The target was a sensor of an ECF-type sigma factor from Chitinophagaceae, or possibly one domain of it: MTKKLLFISLFLLSVFFGTAQPGKVNKTEAIRIAFITRQLNLTPQESQKFWPVYNVYIDELKQVRKSHDEVDDEILFEETILQVRKKYRVEFKKILADDGRVNRTFTVERSFREMLRKELENRKKARQQANRYQ

The starting binder was a nanobody: QVQLQESGGGSVQAGGSLRLSCVASGSFFSIDFMDWYRQAPGKQRELVAGIGSFSPPKYGDFVKGRFTISRDNAKNTVYLQMDSLKPEDTAVYYCAAYEFDDDLNADEYWGHGTQVTVSS

Predicted complex (target, then binder):
Amino acid sequence: MTKKLLFISLFLLSVFFGTAQPGKVNKTEAIRIAFITRQLNLTPQESQKFWPVYNVYIDELKQVRKSHDEVDDEILFEETILQVRKKYRVEFKKILADDGRVNRTFTVERSFREMLRKELENRKKARQQANRYQ
Amino acid sequence: QVQLQESGGGSVQAGGSLRLSCVASGSFFSIDFMDWYRQAPGKQRELVAGIGSFSPPKYGDFVKGRFTISRDNAKNTVYLQMDSLKPEDTAVYYCAAYEFDDDLNADEYWGHGTQVTVSS
């Protein structure tokens, strides 16, 4: 059973005012990029260096999670995650030069997901109100 | 396409415990949130607990510390540990999963539900 929540908040659309739109747009990725760029206060030059590295970092984390079932070892899983983060802390420091922003780099994906959770909850409220008047 | 399979439902006496499991198959890395809902006969479906990949758990007000949700991110599985069960917890418990697609639409997937019955 699949149901789509098509209601898009005007608040999220207004956050992306001024963003250049390529031909076929991944809106969710555009919002993620804008959100994280703002959370870290990235300059344009920093953004050009940061995003290729950050995307590789996220992909490495995804691969560690995917392979966890093959190992079935929680301590090794946690150690592997930590080693990936330590590796990329060095790389983010080269780009950002600010320990505060480097540290926030390791929390911004969670912050983005929390924003998506709030948006989902807002859409459910709107749907529930609409259904009450049906 | 994501498919959800619940297990662990059943009958228990008041004060007892049950542990529900929900396994998501399909696109494991695209699921943003997995939640438990319940629905008793004649009542609206209500959130029991929810969790995201990087978000802390949240609970419905009625839970009052009796239930614990957890997630195994590597296995795309969500657990609901239910302790101190009461007859009013009797309901069908549903697993739900949510994913935002490329157009910011939230796709919603539901399991078939598992019956929980708590007798006096």

The site was largely helical and rich in basic residues, including target Arg113, Arg117 and Lys124, with hydrophobic surface at Leu116 and Leu120. All structures and outcomes here were computed, not measured. Residues are numbered sequentially along each chain rather than by an antibody scheme, and each variant was compared with the parent sequence, the best design up to that point.

Due to F33L and D102Y, the predicted interaction was severely undermined. Binder Phe33 in CDR1 had rested against target Arg113, Leu116 and Arg117, while Asp102 in CDR3 had hydrogen-bonded to target Asn26. The variant had no reliable pose, perhaps because it lacked the broad ring, the small polar group, or both.

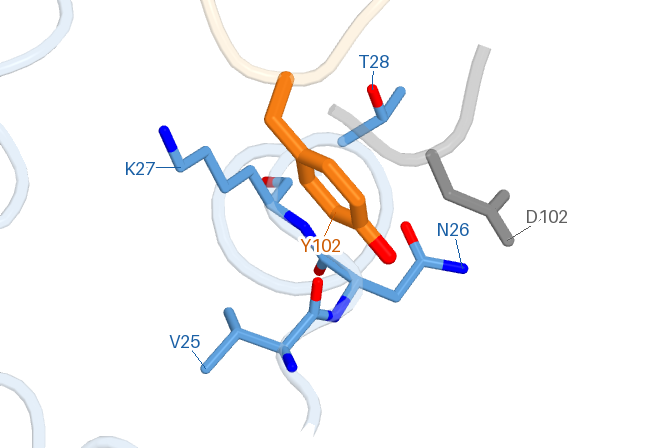
D102Y superimposed on the parent pose near target Asn26, Lys27 and Thr28, with the old side chain gray, the new one orange and target residues blue. Throughout, dashed lines are the polar contacts of just the one model drawn; the discussion ignores those that don't recur across predictions.

When D35W, D101L and A106I were introduced, predicted binding was greatly weakened, and the model could not place the binder confidently. Binder Asp35 had formed a salt bridge with target Arg117, which tryptophan cannot reproduce. Asp101 had bonded to target Thr28 through a backbone hydrogen bond, and Ala106 had only grazed the target. The lost charge pair was a plausible cause, though not an isolated one.

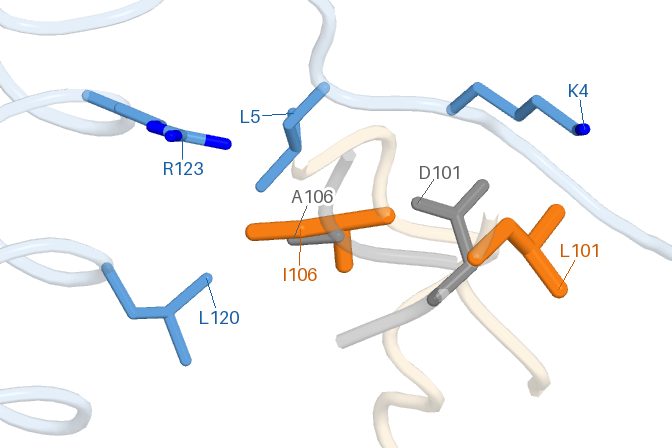
A106I and D101L superimposed on the parent pose, with target Lys4, Leu5, Leu120 and Arg123.

It seemed that S55G, K58I and Y98F were highly unfavorable to predicted binding, leaving no dependable pose. Binder Ser55 and Lys58 in CDR2 had been marginal contacts, but Tyr98 had lain against target Leu120 and hydrogen-bonded to Lys124. Phenylalanine retains the ring without the hydroxyl, so that bond may have mattered.

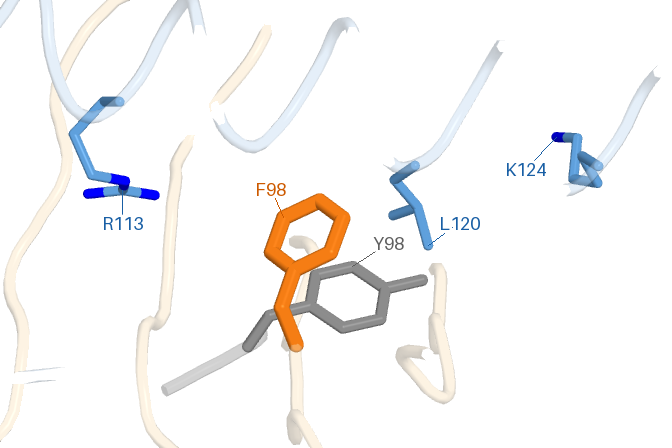
Y98F with target Arg113, Leu120 and Lys124.

Due to I31F, M34V and S53W, the modelled interaction was reinforced. None of these binder positions had touched the target consistently, and the two in CDR1 still did not. Trp53 in CDR2, however, now lay against target Lys62 and Arg65, whose long side chains suit a broad aromatic ring. This packing may have outweighed the new proximity of binder Arg71 to the like-charged target Arg65. All three mutations entered the parent sequence.

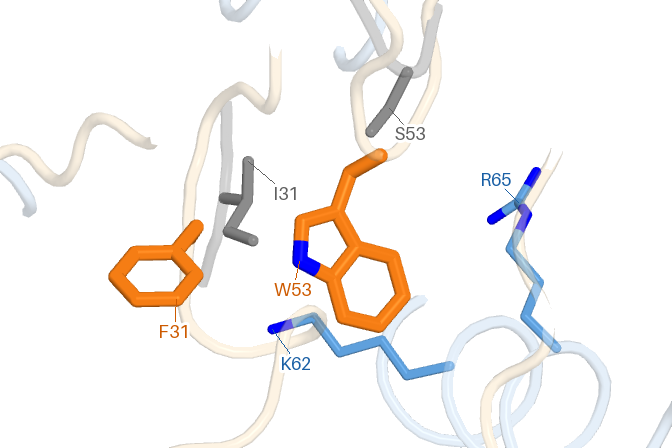
S53W and I31F with target Lys62 and Arg65.

When F33N, I51Y and D102S were introduced, predicted binding fell sharply and no credible complex emerged. Asparagine removed the binder ring that had covered target Leu116 and Arg117, tyrosine added bulk near that arginine, and serine shortened the side chain beside target Asn26. Positions 33 and 102 had again changed together, so their effects remained inseparable.

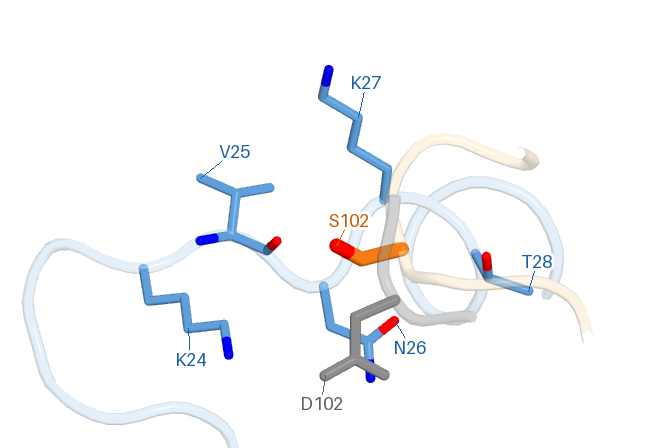
D102S superimposed on the parent pose beside target residues Lys24 through Thr28.

The combination of F29L, G50S and F54N appeared highly unfavorable to predicted binding. Binder Phe29 had leaned on target Lys66, Phe54 had contacted target Ile58, Leu61, Glu109 and Arg113, and Gly50 had just reached target Arg117. Replacing both rings with smaller groups probably sacrificed packing, although no reliable pose was available to confirm it.

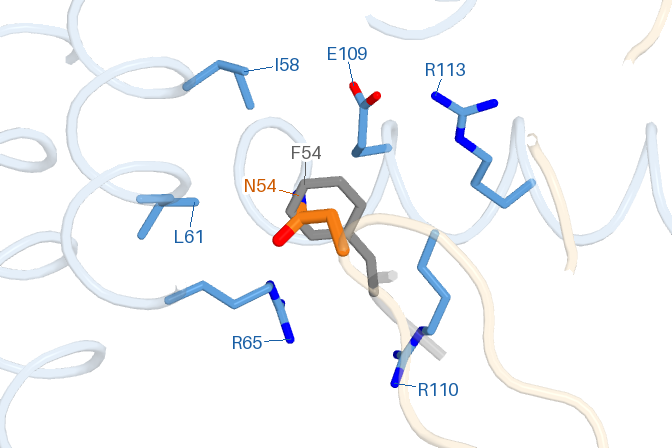
F54N with target Ile58, Leu61, Arg65, Glu109, Arg110 and Arg113.

Due to F28I, P56D and A106P, the predicted interaction was strengthened. Binder Asp56 formed a salt bridge with target Arg110, where proline had offered only packing. Pro106 settled against target Leu120 and Arg123, which alanine had scarcely reached, while position 28 remained without steady contact. CDR3 also exchanged hydrogen bonds, gaining one from Asp103 to target Arg123 and losing those from Asp101 to target Thr28 and Asp102 to target Asn26. Charge pairing and closer packing may both have helped, and all three mutations were retained.

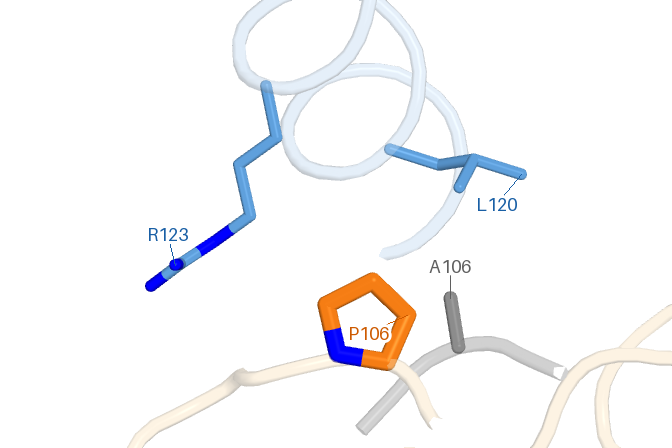
A106P with target Leu120 and Arg123.

When P57I and N105D were introduced, modelled binding improved. Binder position 57 made no lasting contact before or after. Asn105 had hydrogen-bonded to target Arg123, whereas Asp105 simply lay against it, without a salt bridge. Elsewhere, binder Phe29 gained contact with target Lys62 and Arg65, while Phe54 lost target Ile58 and Lys62. The local contacts did not explain the improvement, though a negative charge may have suited this basic surface. This variant became the parent sequence.

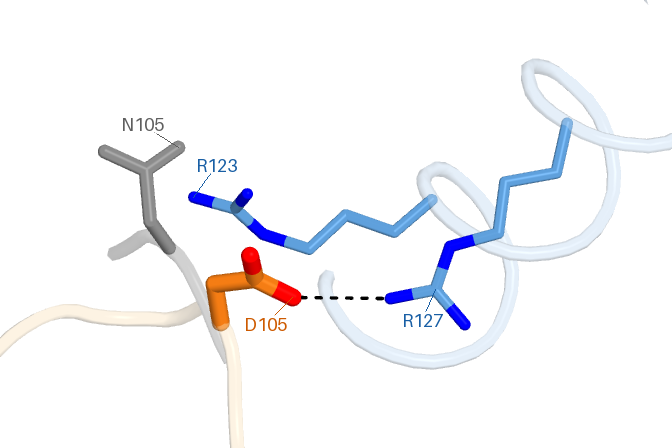
N105D with target Arg123 and Arg127.

It seemed that F29Q, F100Y and L104K were very damaging to predicted binding, and the pose became uncertain. Binder Phe29 had packed against target Lys62, Arg65 and Lys66, Phe100 against target Thr28 and Leu116, and Leu104 against target Ile31 and Glu119. Each replacement added polarity at a packing position, and lysine may also have been repelled by target Arg123.

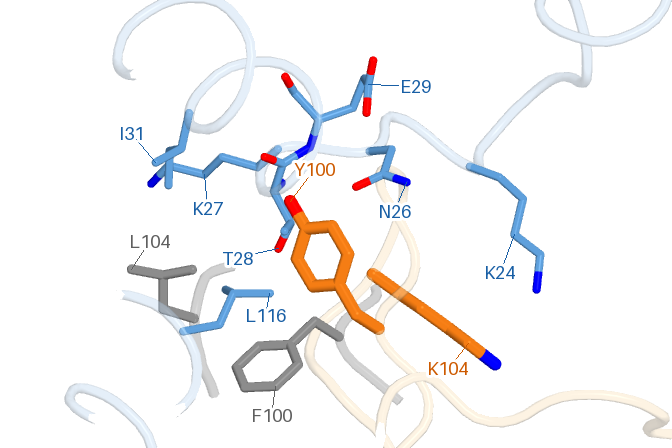
F100Y and L104K superimposed on the parent pose, with target residues including Thr28, Ile31 and Leu116.

Due to F33Q, K58H and D101L, the computed interaction was badly undermined, with no trustworthy pose. Glutamine removed the binder ring from target Leu116 and Arg117. Binder Lys58 had by now formed a salt bridge with target Glu121, which the shorter, mostly neutral histidine was unlikely to preserve. Asp101 had made only glancing contacts, making the other two mutations likelier causes.

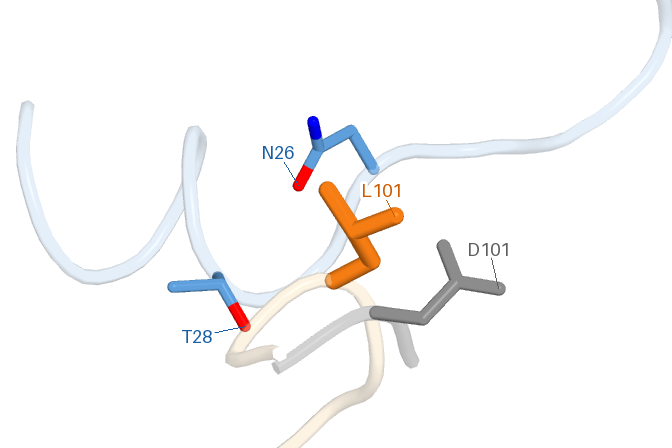
D101L with target Asn26 and Thr28.

When G52I, F54Y and L104I were introduced, predicted binding was greatly weakened and the binder could not be placed with confidence. Binder Gly52 had skirted target Arg113, Phe54 had fitted against target Glu109, Arg110 and Arg113, and Leu104 had met target Ile31. Added bulk in CDR2 or altered branching in CDR3 may have spoiled the fit, although two of the changes were conservative.

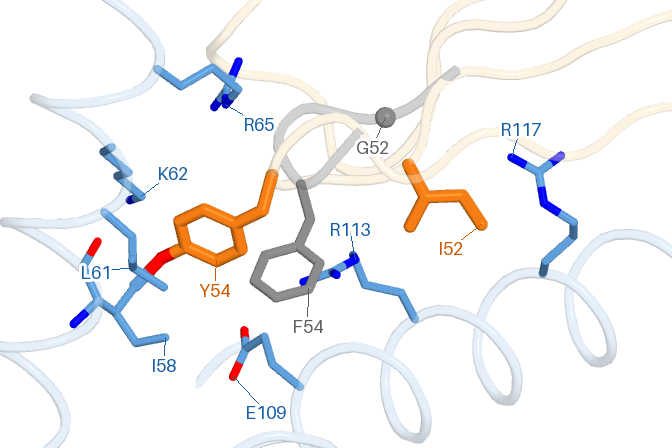
F54Y and G52I with target residues including Ile58, Arg65, Glu109 and Arg113.

The pair D32G and D35G appeared strongly unfavorable to predicted binding, yielding no convincing complex. These binder aspartates had formed salt bridges with target Arg113 and Arg117, respectively. The result suggested that at least one was important, although glycine could also have loosened CDR1.

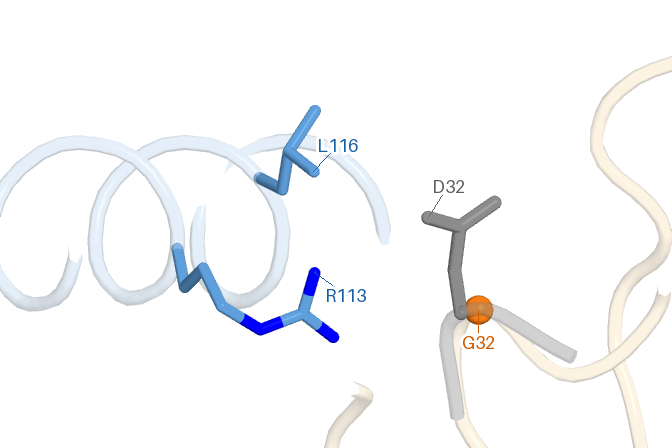
D32G superimposed on the parent pose, with target Arg113 and Leu116.

Due to G50S and Y98W, the predicted interaction was undermined. Binder Ser50 gained a hydrogen bond to target Arg117, and Trp98 still lay against target Leu120 and Lys124 but lacked tyrosine's hydrogen bond to the lysine. The salt bridge from binder Lys58 to target Glu121 and a backbone bond from Phe54 to target Arg65 also disappeared. These losses apparently outweighed the gains, and the parent sequence was kept.

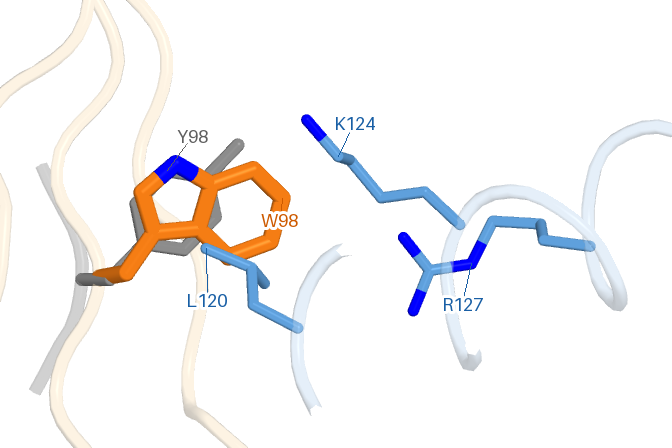
Y98W with target Leu120, Lys124 and Arg127.

When D32N, D103Y and L104V were introduced, modelled binding dropped steeply, without a reliable pose. Asparagine removed the binder charge paired with target Arg113. Tyrosine enlarged position 103, which had made a backbone hydrogen bond with target Thr28, and valine shortened the side chain reaching target Ile31. Any of these could have contributed.

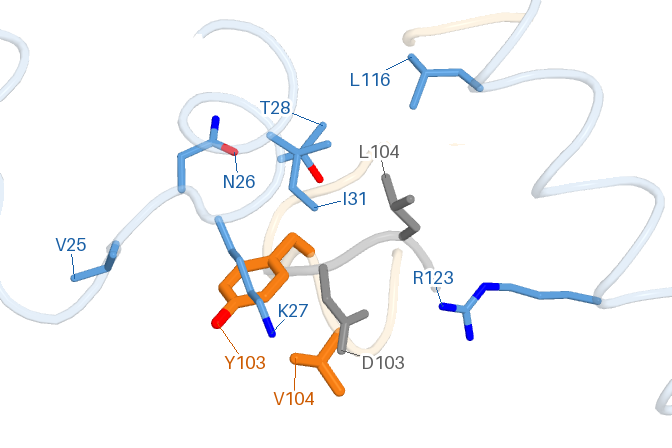
L104V and D103Y superimposed on the parent pose, with target residues including Thr28, Ile31 and Arg123.

It seemed that D35E, F100L and D101S were highly detrimental to predicted binding, and no pose was well supported. Glutamate preserved the binder charge facing target Arg117 but lengthened its reach, while leucine removed the ring against target Thr28 and Leu116. Since Asp101 had been peripheral, side-chain shape at 35 or 100 may have mattered more.

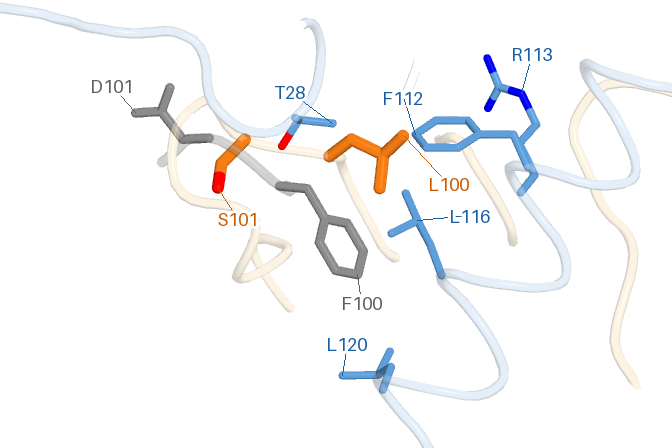
F100L and D101S with target Thr28, Phe112, Arg113, Leu116 and Leu120.

Due to G50P and F100Y, the predicted interaction was severely weakened, leaving the pose unresolved. Binder Gly50 had barely reached target Arg117, but proline could have strained the backbone there. Tyrosine added a hydroxyl to the ring beside target Leu116, where it may have lacked room or a partner.

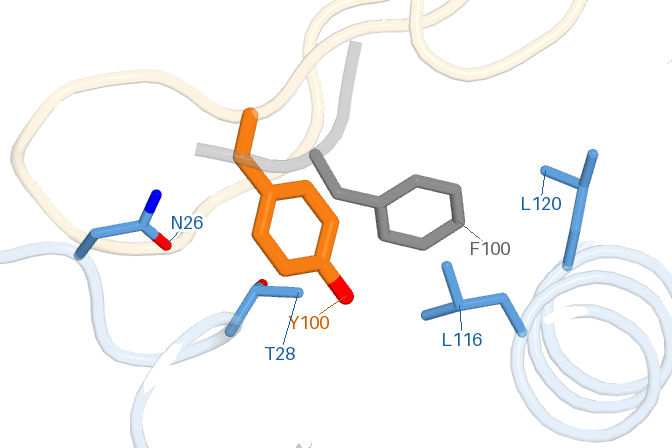
F100Y superimposed on the parent pose, with target Asn26, Thr28, Leu116 and Leu120.

The best design carried F28I, I31F, M34V, S53W, P56D, P57I, N105D and A106P. It had a confidently modelled interface and was predicted to bind far better than the starting nanobody: QVQLQESGGGSVQAGGSLRLSCVASGSIFSFDFVDWYRQAPGKQRELVAGIGWFSDIKYGDFVKGRFTISRDNAKNTVYLQMDSLKPEDTAVYYCAAYEFDDDLDPDEYWGHGTQVTVSS

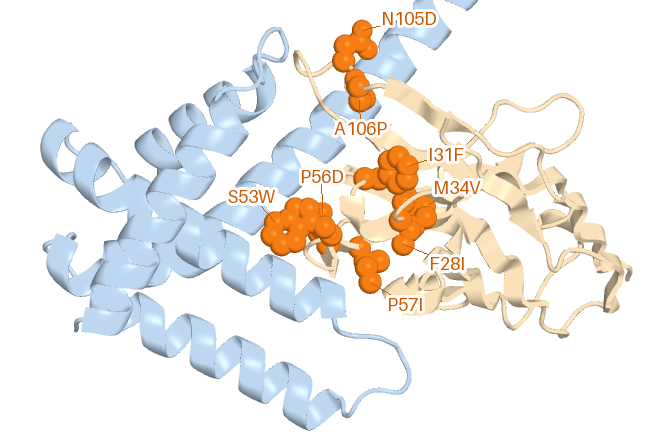
The final complex, with the target pale blue, the binder pale orange and side chains that differ from the start as orange spheres.

The predictions favored a binder that met this basic surface with acidic and aromatic side chains. In the final model, binder Asp32 and Asp56 paired with target Arg113, Asp35 with Arg117, and Glu108 with Arg127, while binder Lys58 answered target Glu121. Binder Phe29, Trp53 and Phe54 covered the region around target Lys62, Arg65 and Arg113. Binder Phe33 and Phe100 covered target Leu116, Leu104 met target Ile31, and Tyr98 supplied both a ring for target Leu120 and a hydroxyl for Lys124.

Predicted gains came with mutations at positions that had made little contact or could accept a negative charge. The predictions disfavored variants that removed the CDR1 aspartates, shrank or added polarity to the contacting phenylalanines, replaced Tyr98 or Leu104, or enlarged Gly50 or Gly52. Because every variant combined mutations, these preferences remained inferences about the individual positions.